# Antibody recognition of a helical surface on the ribonuclease VapC

The surface covered by this antibody Fv lay on VapC, a bacterial ribonuclease. It consisted mainly of two helical stretches and an adjoining loop, with aromatic side chains set among charged ones. All structures and binding effects described here were computed, and would need experiments to confirm them.

Target sequence: MNFLCDTNIISEVMKPSPHPKVEQWFDAQRSIRLSVVSVEEIYYGLAYKRAERQLQWFEKFLFYRGEVVSLTSEIAEHAGNLRGELRRKGITRSQADMFIAATAIIHDLILVTRNISDFEHCELRLFNPFTQSQPPELTTPIG

Starting antibody: VH: QVQLVQSGAEVKKPGASVKVSCKAFGYDFTNDVIHWVRQAPGQGLEWVGWIKILNGKTNYAQKFQGRVTMTRDTSISTAYMELSRLRSDDTAVYYCARLDKLILVMDIWGQGTMVTVSS VL: DIQMTQSPSSVSASVGDRVTIACRASESTDSFLNWYQQRPGKAPQLLIYANDELHSGVPSRFSGSGSGTDFTLTINSLQPEDFATYYCQQDDPLNPTFGGGTKLEIK

Backbone model:
């Protein structure tokens, strides 16, 4: 199974005492992929907090285990279409979340996140390692 | 239990090559990063390089660039280090060590392989 | 390359003593410093990672401190099993480097 980690999963692993189920899942993974959007969000948070130890860990993590997925024009087109279509149906989503969702869709990855609700209606496989032992089925499409 | 077991001692002449193996037991080897570190008799530790098992990507210390080759065979959970054009100052114990996936430090070490290079 | 200089190169101490081993980087690093213990004829074992974090199973008499270029390993209440050589290591994944080692001999 191929996963794309949302920002909050990497942030959890950087905590002094990560949630045990997340830590166990993270340790077991063959590859850890994350969007370049998540990379930006993590550097932003670490720079704001001046979290030097977490920054040092994150840079080692990117070098050894991380696979950063670039934002392409195809992903941007999909993200824009997804965000716009959801807006027409009364569902407002952030630009960052839709770039991440589109990355997972285009690369056929399961998106790993604590915030399942932020990605509902995206026709996207989602997994919350805080609460789930197995990846779920595809999300319910909008109607 | 998790462990790394290395191949036995080797005696080689100058100019030859040696290939040391490092076999993983008790866990899924395919997502490891395996470091190689050597120690000449009576000397300190010297980093040789690492290999990412999943994709075979390597990084070697400049001193060994052009003489060392690191490979793996995932079907038998084994990493390899080959050192060519051996000279007497390559005499050392060669260790493999895995990178822990969370703390990102060499935490599990093989028992070491003595390589002796002599005329 | 970042050179790691350890001092002293050797030390003799008695059981129960406090021992401090210094490690200095030739320039400030963006990487962590780790400490390893190596008993004679054995592979190194991780003691301290990320400058000051105790590895699982390591007795609390071991501690690490420092940042920038200057780091220390402290052993409180030295025990007979602590006879070993100790190595610091900066862990830049492009070129990890070890200190020259400090041999601890028990009187």
């Amino acid at each position: 199974m191929n996963f794309l980690c949302d920002t909050n999963i990497i942030s959890e692993v950087m905590k002094p005492s990560p949630h045990p189920k997340v830590e166990q899942w993270f340790d077991a993974q063959r590859s850890i992929r994350l969007s370049v959007v998540s990379v930006e969000e993590i550097y932003y948070g670490l720079a704001y907090k001046r979290a030097e130890r977490q920054l040092q860990w994150f840079e080692k993590f990117l070098f050894y285990r991380g696979e950063v997925v670039s934002l392409t024009s195809e992903i941007a087109e999909h993200a824009g279409n997804l965000r716009g279509e959801l807006r027409r149906k009364g569902i407002t989503r952030s630009q960052a979340d839709m770039f991440i969702a589109a990355t997972a869709i285009i690369h056929d990855l399961i998106l790993v996140t604590r915030n399942i609700s932020d990605f509902e209606h995206c026709e996207l496989r989602l997994f919350n390692p805080f609460t789930q032992s197995q990846p779920p089925e595809l999300t319910t499409p909008i109607g | 239990q998790v462990q790394l077991v290395q191949s036995g001692a080797e005696v080689k002449k100058p100019g030859a090559s040696v290939k040391v193996s490092c076999k993983a037991f008790g866990y899924d080897f395919t997502n490891d990063v395996i470091h190689w570190v050597r120690q000449a008799p009576g000397q300190g530790l010297e980093w040789v390089g690492w290999i990412k098992i999943l994709n075979g990507k390597t990084n070697y210390a400049q001193k060994f660039q052009g003489r060392v080759t690191m490979t793996r065979d995932t079907s038998i959970s084994t990493a390899y280090m080959e050192l060519s054009r051996l000279r007497s100052d390559d005499t050392a114990v060669y260790y493999c060590a895995r990178l822990d996936k969370l703390i990102l430090v060499m935490d599990i070490w093989g028992q070491g392989t003595m390589v002796t290079v002599s005329s | 390359d970042i050179q790691m200089t350890q001092s002293p190169s050797s030390v003799s101490a008695s059981v129960g003593d406090r021992v401090t081993i210094a490690c200095r980087a030739s320039e400030s690093t963006d990487s962590f410093l780790n400490w390893y213990q190596q008993r004679p004829g054995k592979a190194p074992q991780l003691l301290i990672y990320a400058n000051d974090e105790l590895h699982s199973g390591v007795p609390s008499r071991f501690s690490g401190s420092g940042s920038g270029t200057d780091f220390t390993l402290t052993i409180n209440s030295l025990q007979p099993e602590d006879f070993a050589t100790y190595y610091c290591q900066q862990d830049d994944p492009l070129n990890p480097t070890f200190g020259g080692g400090t041999k601890l001999e028990i009187k």

Numbering ran sequentially along each chain, without a standard antibody scheme. At the outset, heavy-chain V33, H35, W50, K52 and L99 surrounded target Y64. The CDR-H3 loop also reached target E23, D27, W57, K60, F61 and R65, while CDR-H1 met the target loop at Q29 and R30. Acidic light-chain residues formed salt bridges with target R53 and K60. Each variant was built on, and compared with, the best design so far, called the template.

## Heavy-chain N31→L and K101→Q

Together, N31→L in CDR-H1 and K101→Q in CDR-H3 left predicted binding essentially unchanged. Leucine still lay against target Q29 and R30 but could not supply asparagine's hydrogen bond to the Q29 backbone. Glutamine exchanged lysine's packing against target D27 for a hydrogen bond to that residue's backbone. Losses and gains may have balanced, and the starting design remained the template.

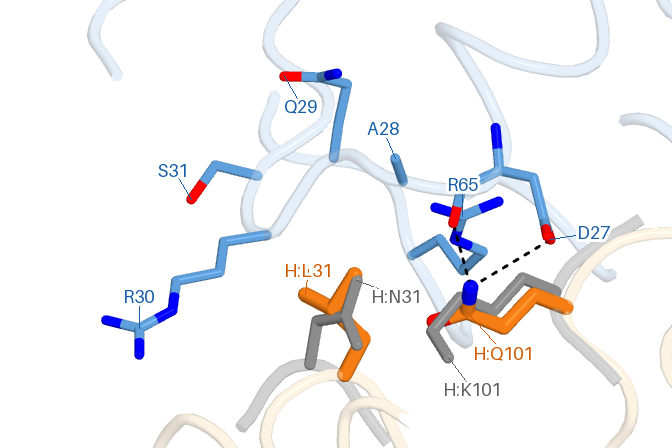
Heavy-chain N31→L and K101→Q near target D27, Q29, R30 and R65, with old side chains gray, new ones orange and target residues blue. Each close-up shows one of several predicted models, with close polar atoms joined by dashes; the text follows the consensus of the predictions, so the two can differ.

## Heavy-chain V105→I and light-chain F32→Y

Predicted binding was reduced by V105→I in CDR-H3 combined with F32→Y in CDR-L1. Heavy-chain position 105 only grazed target K60 with either side chain. The tyrosine hydrogen-bonded to the backbone of target E52 and R53 but gave up phenylalanine's contacts with W57 and K60. That trade may have been unfavorable, although neither mutation was tested alone. Both were dropped.

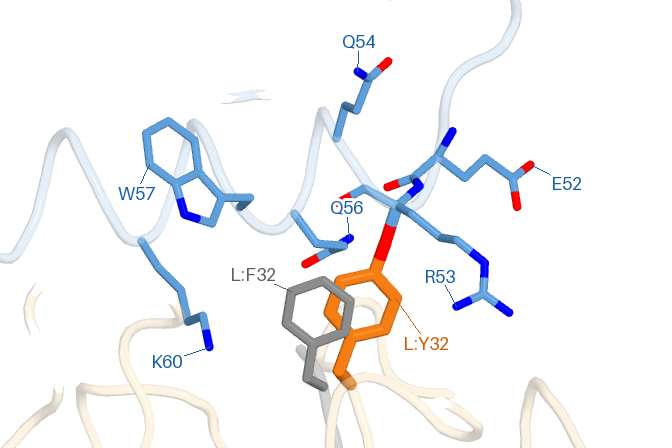
Light-chain F32→Y with target E52, R53, Q56, W57 and K60.

## Heavy-chain K101→R

The single mutation K101→R improved predicted binding. Like lysine, arginine rested against target D27 and R65, and its backbone hydrogen-bonded to R65, so no new contact explained the gain. Its broad, positively charged guanidinium group may have complemented acidic D27 better. This variant became the template.

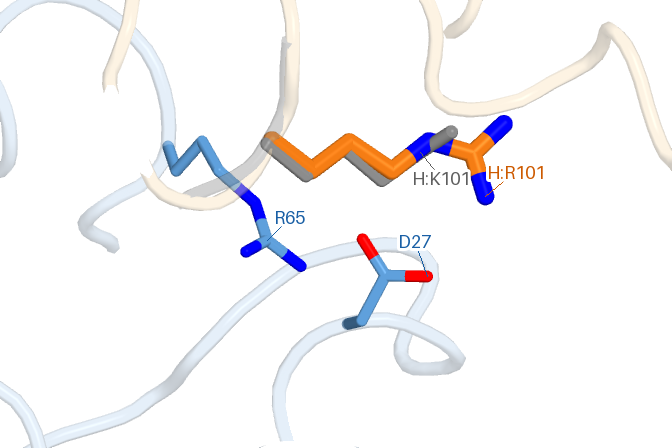
Heavy-chain K101→R beside target D27 and R65.

## Heavy-chain R101→D

Reversing the charge with R101→D reduced predicted binding. Aspartate preserved the interactions with target R65 but lost contact with D27. A short, negative side chain probably lacked the reach and may have been repelled by the D27 carboxylate. Arginine stayed.

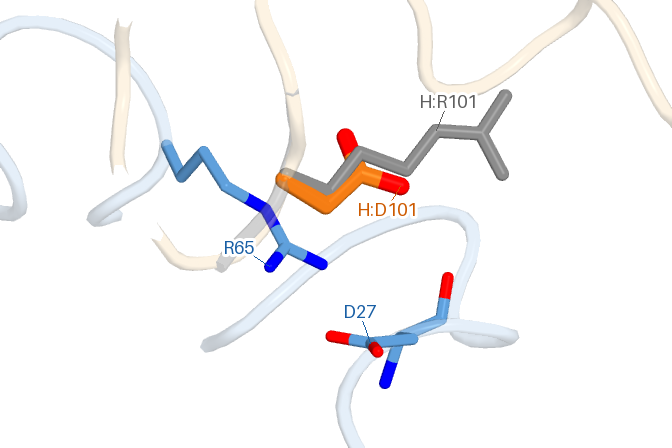
Heavy-chain R101→D beside target D27 and R65.

## Heavy-chain K57→E and L102→I

With K57→E in CDR-H2 and L102→I in CDR-H3, predicted binding improved. Isoleucine kept leucine's contacts with target E23, F26, D27 and W57 and also reached hydrophobic V13. Elsewhere, heavy-chain N31 gained hydrogen bonds to the backbone of target A28 and R30, and heavy-chain L54 settled against R30.

A better fit of the differently branched isoleucine was plausible. Heavy-chain position 57 made no persistent contact before or after, but its charge reversal could have acted at a distance. Both mutations entered the template.

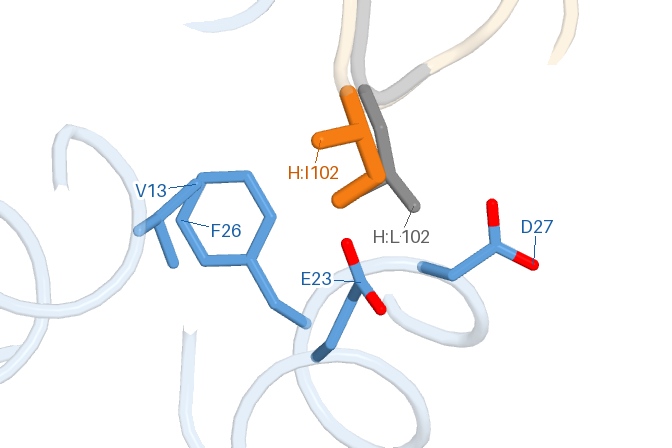
Heavy-chain L102→I among target V13, E23, F26 and D27.

## Light-chain F32→M

Predicted binding was about the same after F32→M. The ring had touched target R53, Q56, W57 and K60, whereas flexible methionine met only Q56, and heavy-chain I102 lost contact with target V13. These contacts were apparently not all essential. The template kept phenylalanine.

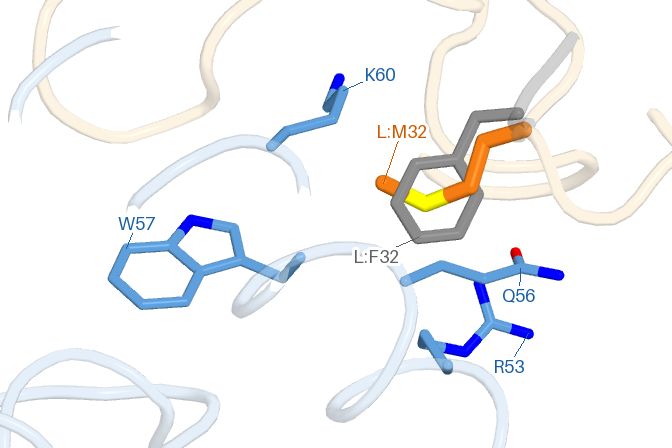
Light-chain F32→M with target R53, Q56, W57 and K60.

## Heavy-chain V33→Y

V33→Y in CDR-H1 reduced predicted binding. Tyrosine maintained valine's contact with target Y64 and added a hydrogen bond to its backbone. However, heavy-chain W50 lost contact with Y64, and heavy-chain K52 and N31 lost hydrogen bonds to the backbone of target F63 and R30, respectively. The larger ring seemed to make its own bond at its neighbors' expense, and valine was retained.

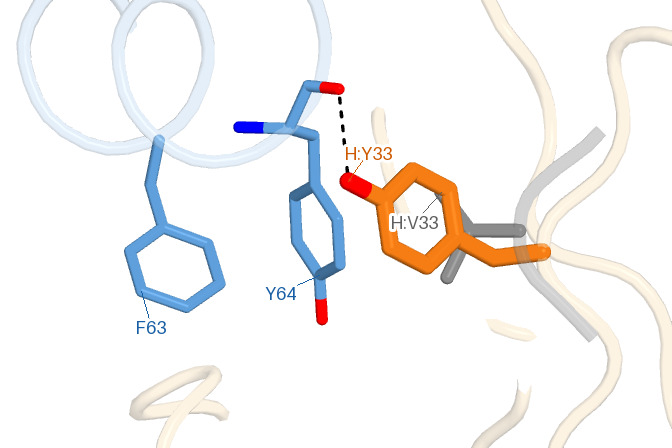
Heavy-chain V33→Y next to target F63 and Y64.

## Heavy-chain V33→E and H35→L

The CDR-H1 pair V33→E and H35→L greatly reduced predicted binding. In the template, valine lay against target Y64 and histidine touched it lightly. The variant could not be placed reliably on the target, leaving its contacts unknown. Burying a carboxylate beside an aromatic ring could have been costly, as could removing histidine's hydrogen-bonding ability. Neither mutation was kept.

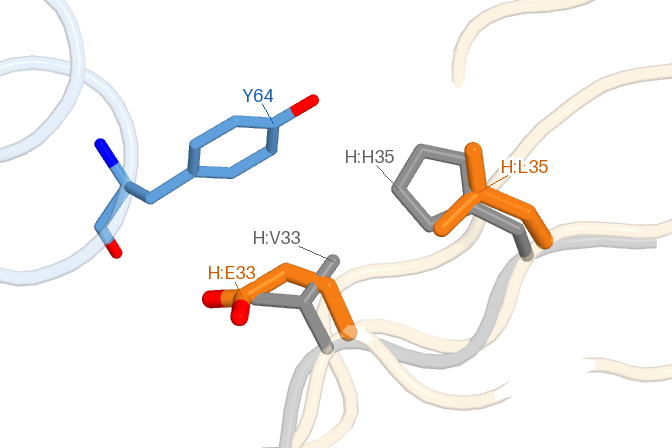
Heavy-chain V33→E and H35→L with target Y64.

## Heavy-chain L54→I and R101→Y

Predicted binding was sharply reduced when L54→I in CDR-H2 accompanied R101→Y. Isoleucine made only glancing contact with target R30, where leucine had nestled. Tyrosine remained against target D27 and R65 but lacked arginine's charge and its hydrogen bond to the D27 backbone. Heavy-chain I102 also lost target V13 and E23, and light-chain F32 lost target W57, suggesting a wider disturbance. The template stood.

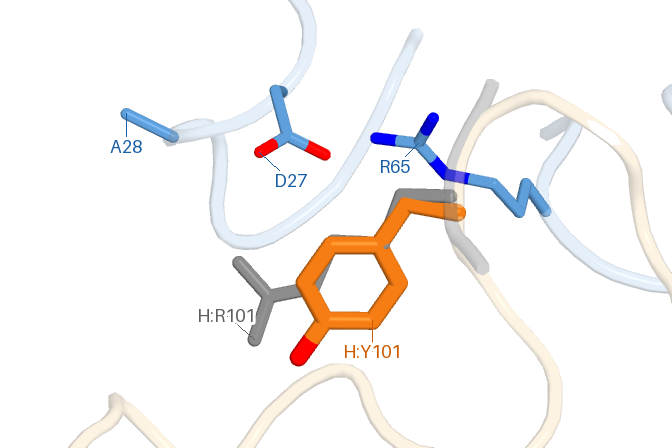
Heavy-chain R101→Y near target D27, A28 and R65.

## Heavy-chain I102→Y

The I102→Y variant showed reduced predicted binding. Tyrosine kept the contacts with target V13, E23 and W57 but lost F26 and D27, while heavy-chain N31 lost its bonds to the backbone of target A28 and R30. The site appeared to accommodate a compact aliphatic group better than a long aromatic one. Isoleucine stayed.

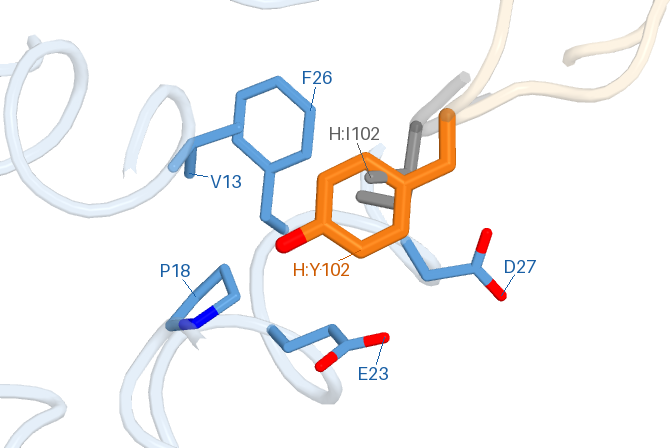
Heavy-chain I102→Y among target V13, P18, E23, F26 and D27.

## Heavy-chain N31→G and W50→L

N31→G in CDR-H1 together with W50→L in CDR-H2 greatly improved predicted binding. Glycine surrendered asparagine's hydrogen bonds to the backbone of target A28, Q29 and R30, and leucine only brushed target F63 and Y64, which tryptophan had lain against. Meanwhile, heavy-chain H35 closed on Y64, and heavy-chain K52 shifted its packing from Y64 to F63.

The contacts alone did not explain so large a gain. Glycine may have relaxed its loop, or the smaller leucine may have let neighbors settle around the target's rings. Neither could be credited separately, and both joined the template.

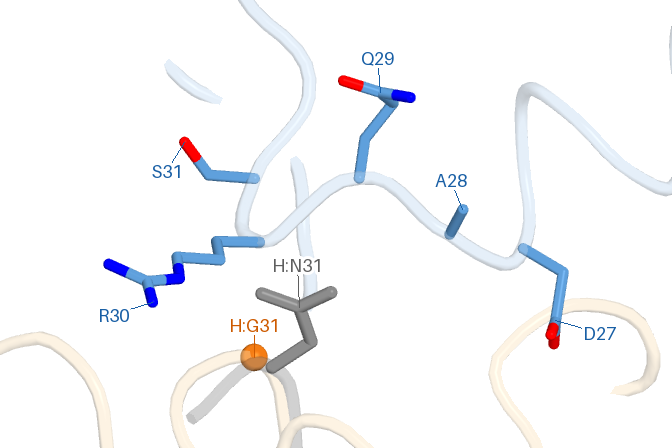
Heavy-chain N31→G alongside target residues D27 to S31.

## Heavy-chain L54→I

On its own, L54→I left predicted binding effectively unchanged, and both isomers rested against target R30. This tolerance pointed to heavy-chain R101→Y as the likelier cause of the loss when the two were paired, although the template had since changed. Leucine was retained.

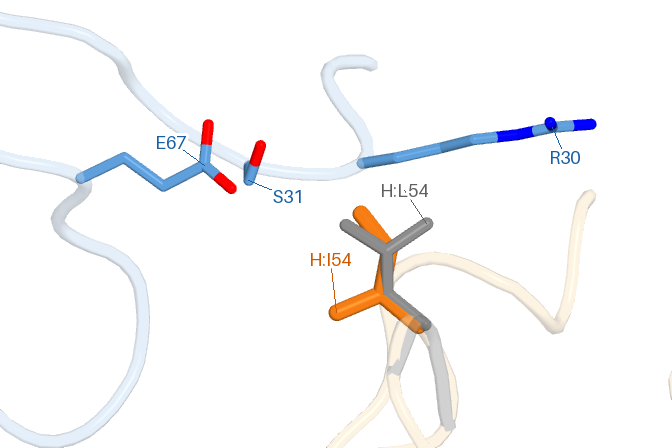
Heavy-chain L54→I near target R30, S31 and E67.

## Heavy-chain R101→Y and V105→W

Combining R101→Y and V105→W in CDR-H3 strongly reduced predicted binding. Tyrosine still bonded to the target D27 backbone and now touched R30, but the packing against D27 and the hydrogen bond to R65 disappeared. Tryptophan reached target Y64, whereas valine had merely grazed K60. Target R30 lost its salt bridge with heavy-chain D28 and its contacts with heavy-chain T30 and L54. The bulky pair probably displaced more useful interactions than it created, and was discarded.

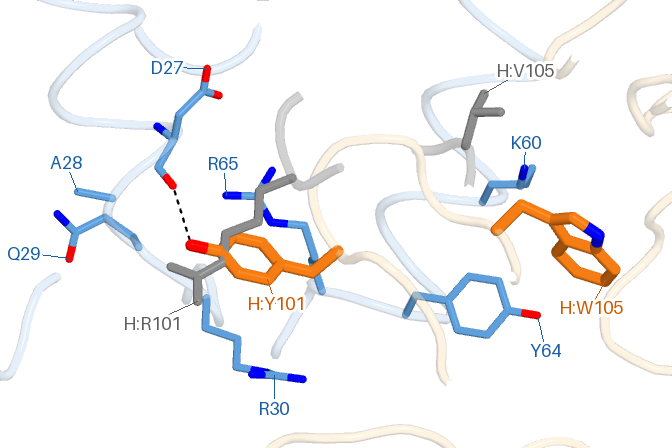
Heavy-chain R101→Y and V105→W with target D27, R30, K60, Y64 and R65.

## Light-chain D30→R and F32→L

Predicted binding held steady with D30→R and F32→L in CDR-L1. The backbone hydrogen bond from light-chain position 30 to target Q56 gave way to faint contacts with Q56 and E59. Leucine kept target R53 and Q56 but lost W57. New contacts elsewhere, heavy-chain I102 with target V13 and light-chain P93 with target K60, may have compensated. Neither mutation was carried forward.

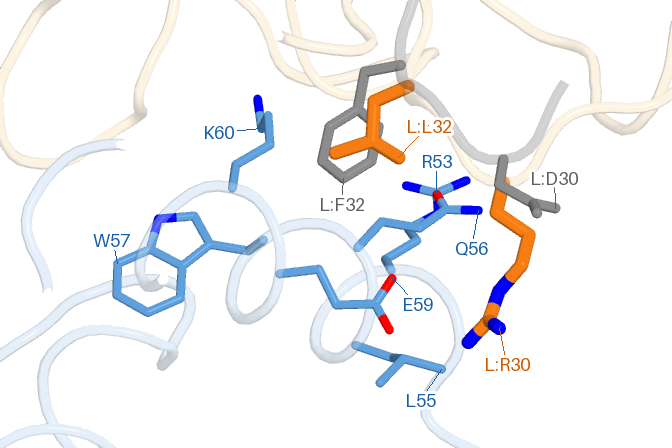
Light-chain D30→R and F32→L near target R53, Q56, W57 and E59.

## Light-chain S31→D

S31→D in CDR-L1 made no appreciable difference to predicted binding. Serine had scarcely reached target Q56, and aspartate found no lasting partner, as suited a peripheral position. Light-chain F32 lost contact with target W57 without evident cost. The template was kept.

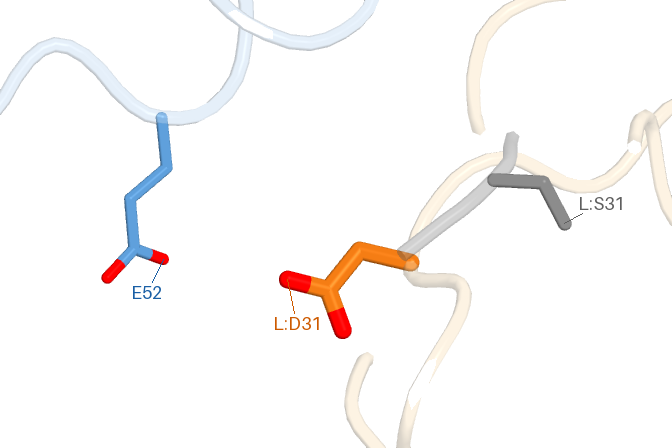
Light-chain S31→D with target E52, the old binder superimposed on the new pose.

## The resulting design

The best design carried heavy-chain N31→G, W50→L, K57→E, K101→R and L102→I, with the light chain unaltered. Its predicted binding was greatly improved over the start, and its interface was modelled with confidence.

Final antibody: VH: QVQLVQSGAEVKKPGASVKVSCKAFGYDFTGDVIHWVRQAPGQGLEWVGLIKILNGETNYAQKFQGRVTMTRDTSISTAYMELSRLRSDDTAVYYCARLDRIILVMDIWGQGTMVTVSS VL: DIQMTQSPSSVSASVGDRVTIACRASESTDSFLNWYQQRPGKAPQLLIYANDELHSGVPSRFSGSGSGTDFTLTINSLQPEDFATYYCQQDDPLNPTFGGGTKLEIK

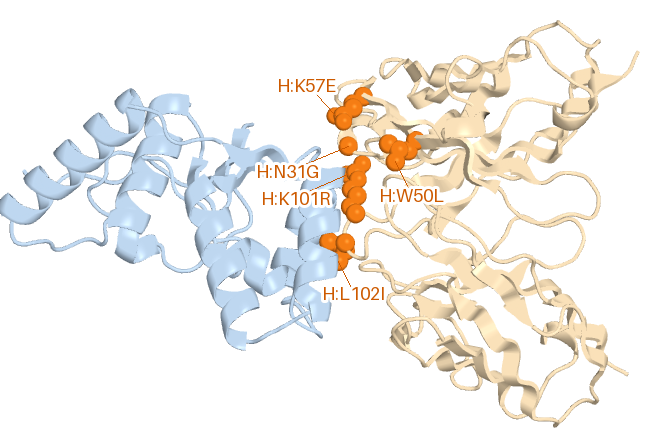
The whole final complex, with the target pale blue, the binder pale orange and side chains that differ from the start as orange spheres.

## What this surface asked of a binder

The predictions favored a CDR-H3 loop spanning both helical stretches. Heavy-chain position 101 did best with arginine against target D27 and R65. Branched aliphatic residues filled the neighboring sites, with heavy-chain I102 against target E23, F26 and D27, and heavy-chain L104, never varied, among target W57, K60, F61, Y64 and R65. Around target Y64, the favored arrangement used modestly sized heavy-chain V33, H35 and L99, along with the jointly introduced heavy-chain G31 and L50.

Acidic residues, also never varied, met the target's positive charges: heavy-chain D28 paired with R30, light-chain D52 and E53 with R53, and light-chain D91 with K60. Light-chain positions 30 to 32 tolerated several substitutions, although the variant containing F32→Y fared worse.

The predictions disfavored aspartate at heavy-chain 101, the heavy-chain V33→E and H35→L pair, and every variant that placed tyrosine at heavy-chain 33, 101 or 102. On this surface, fitting without disturbing neighbors appeared to matter more than adding bulk or another hydrogen bond.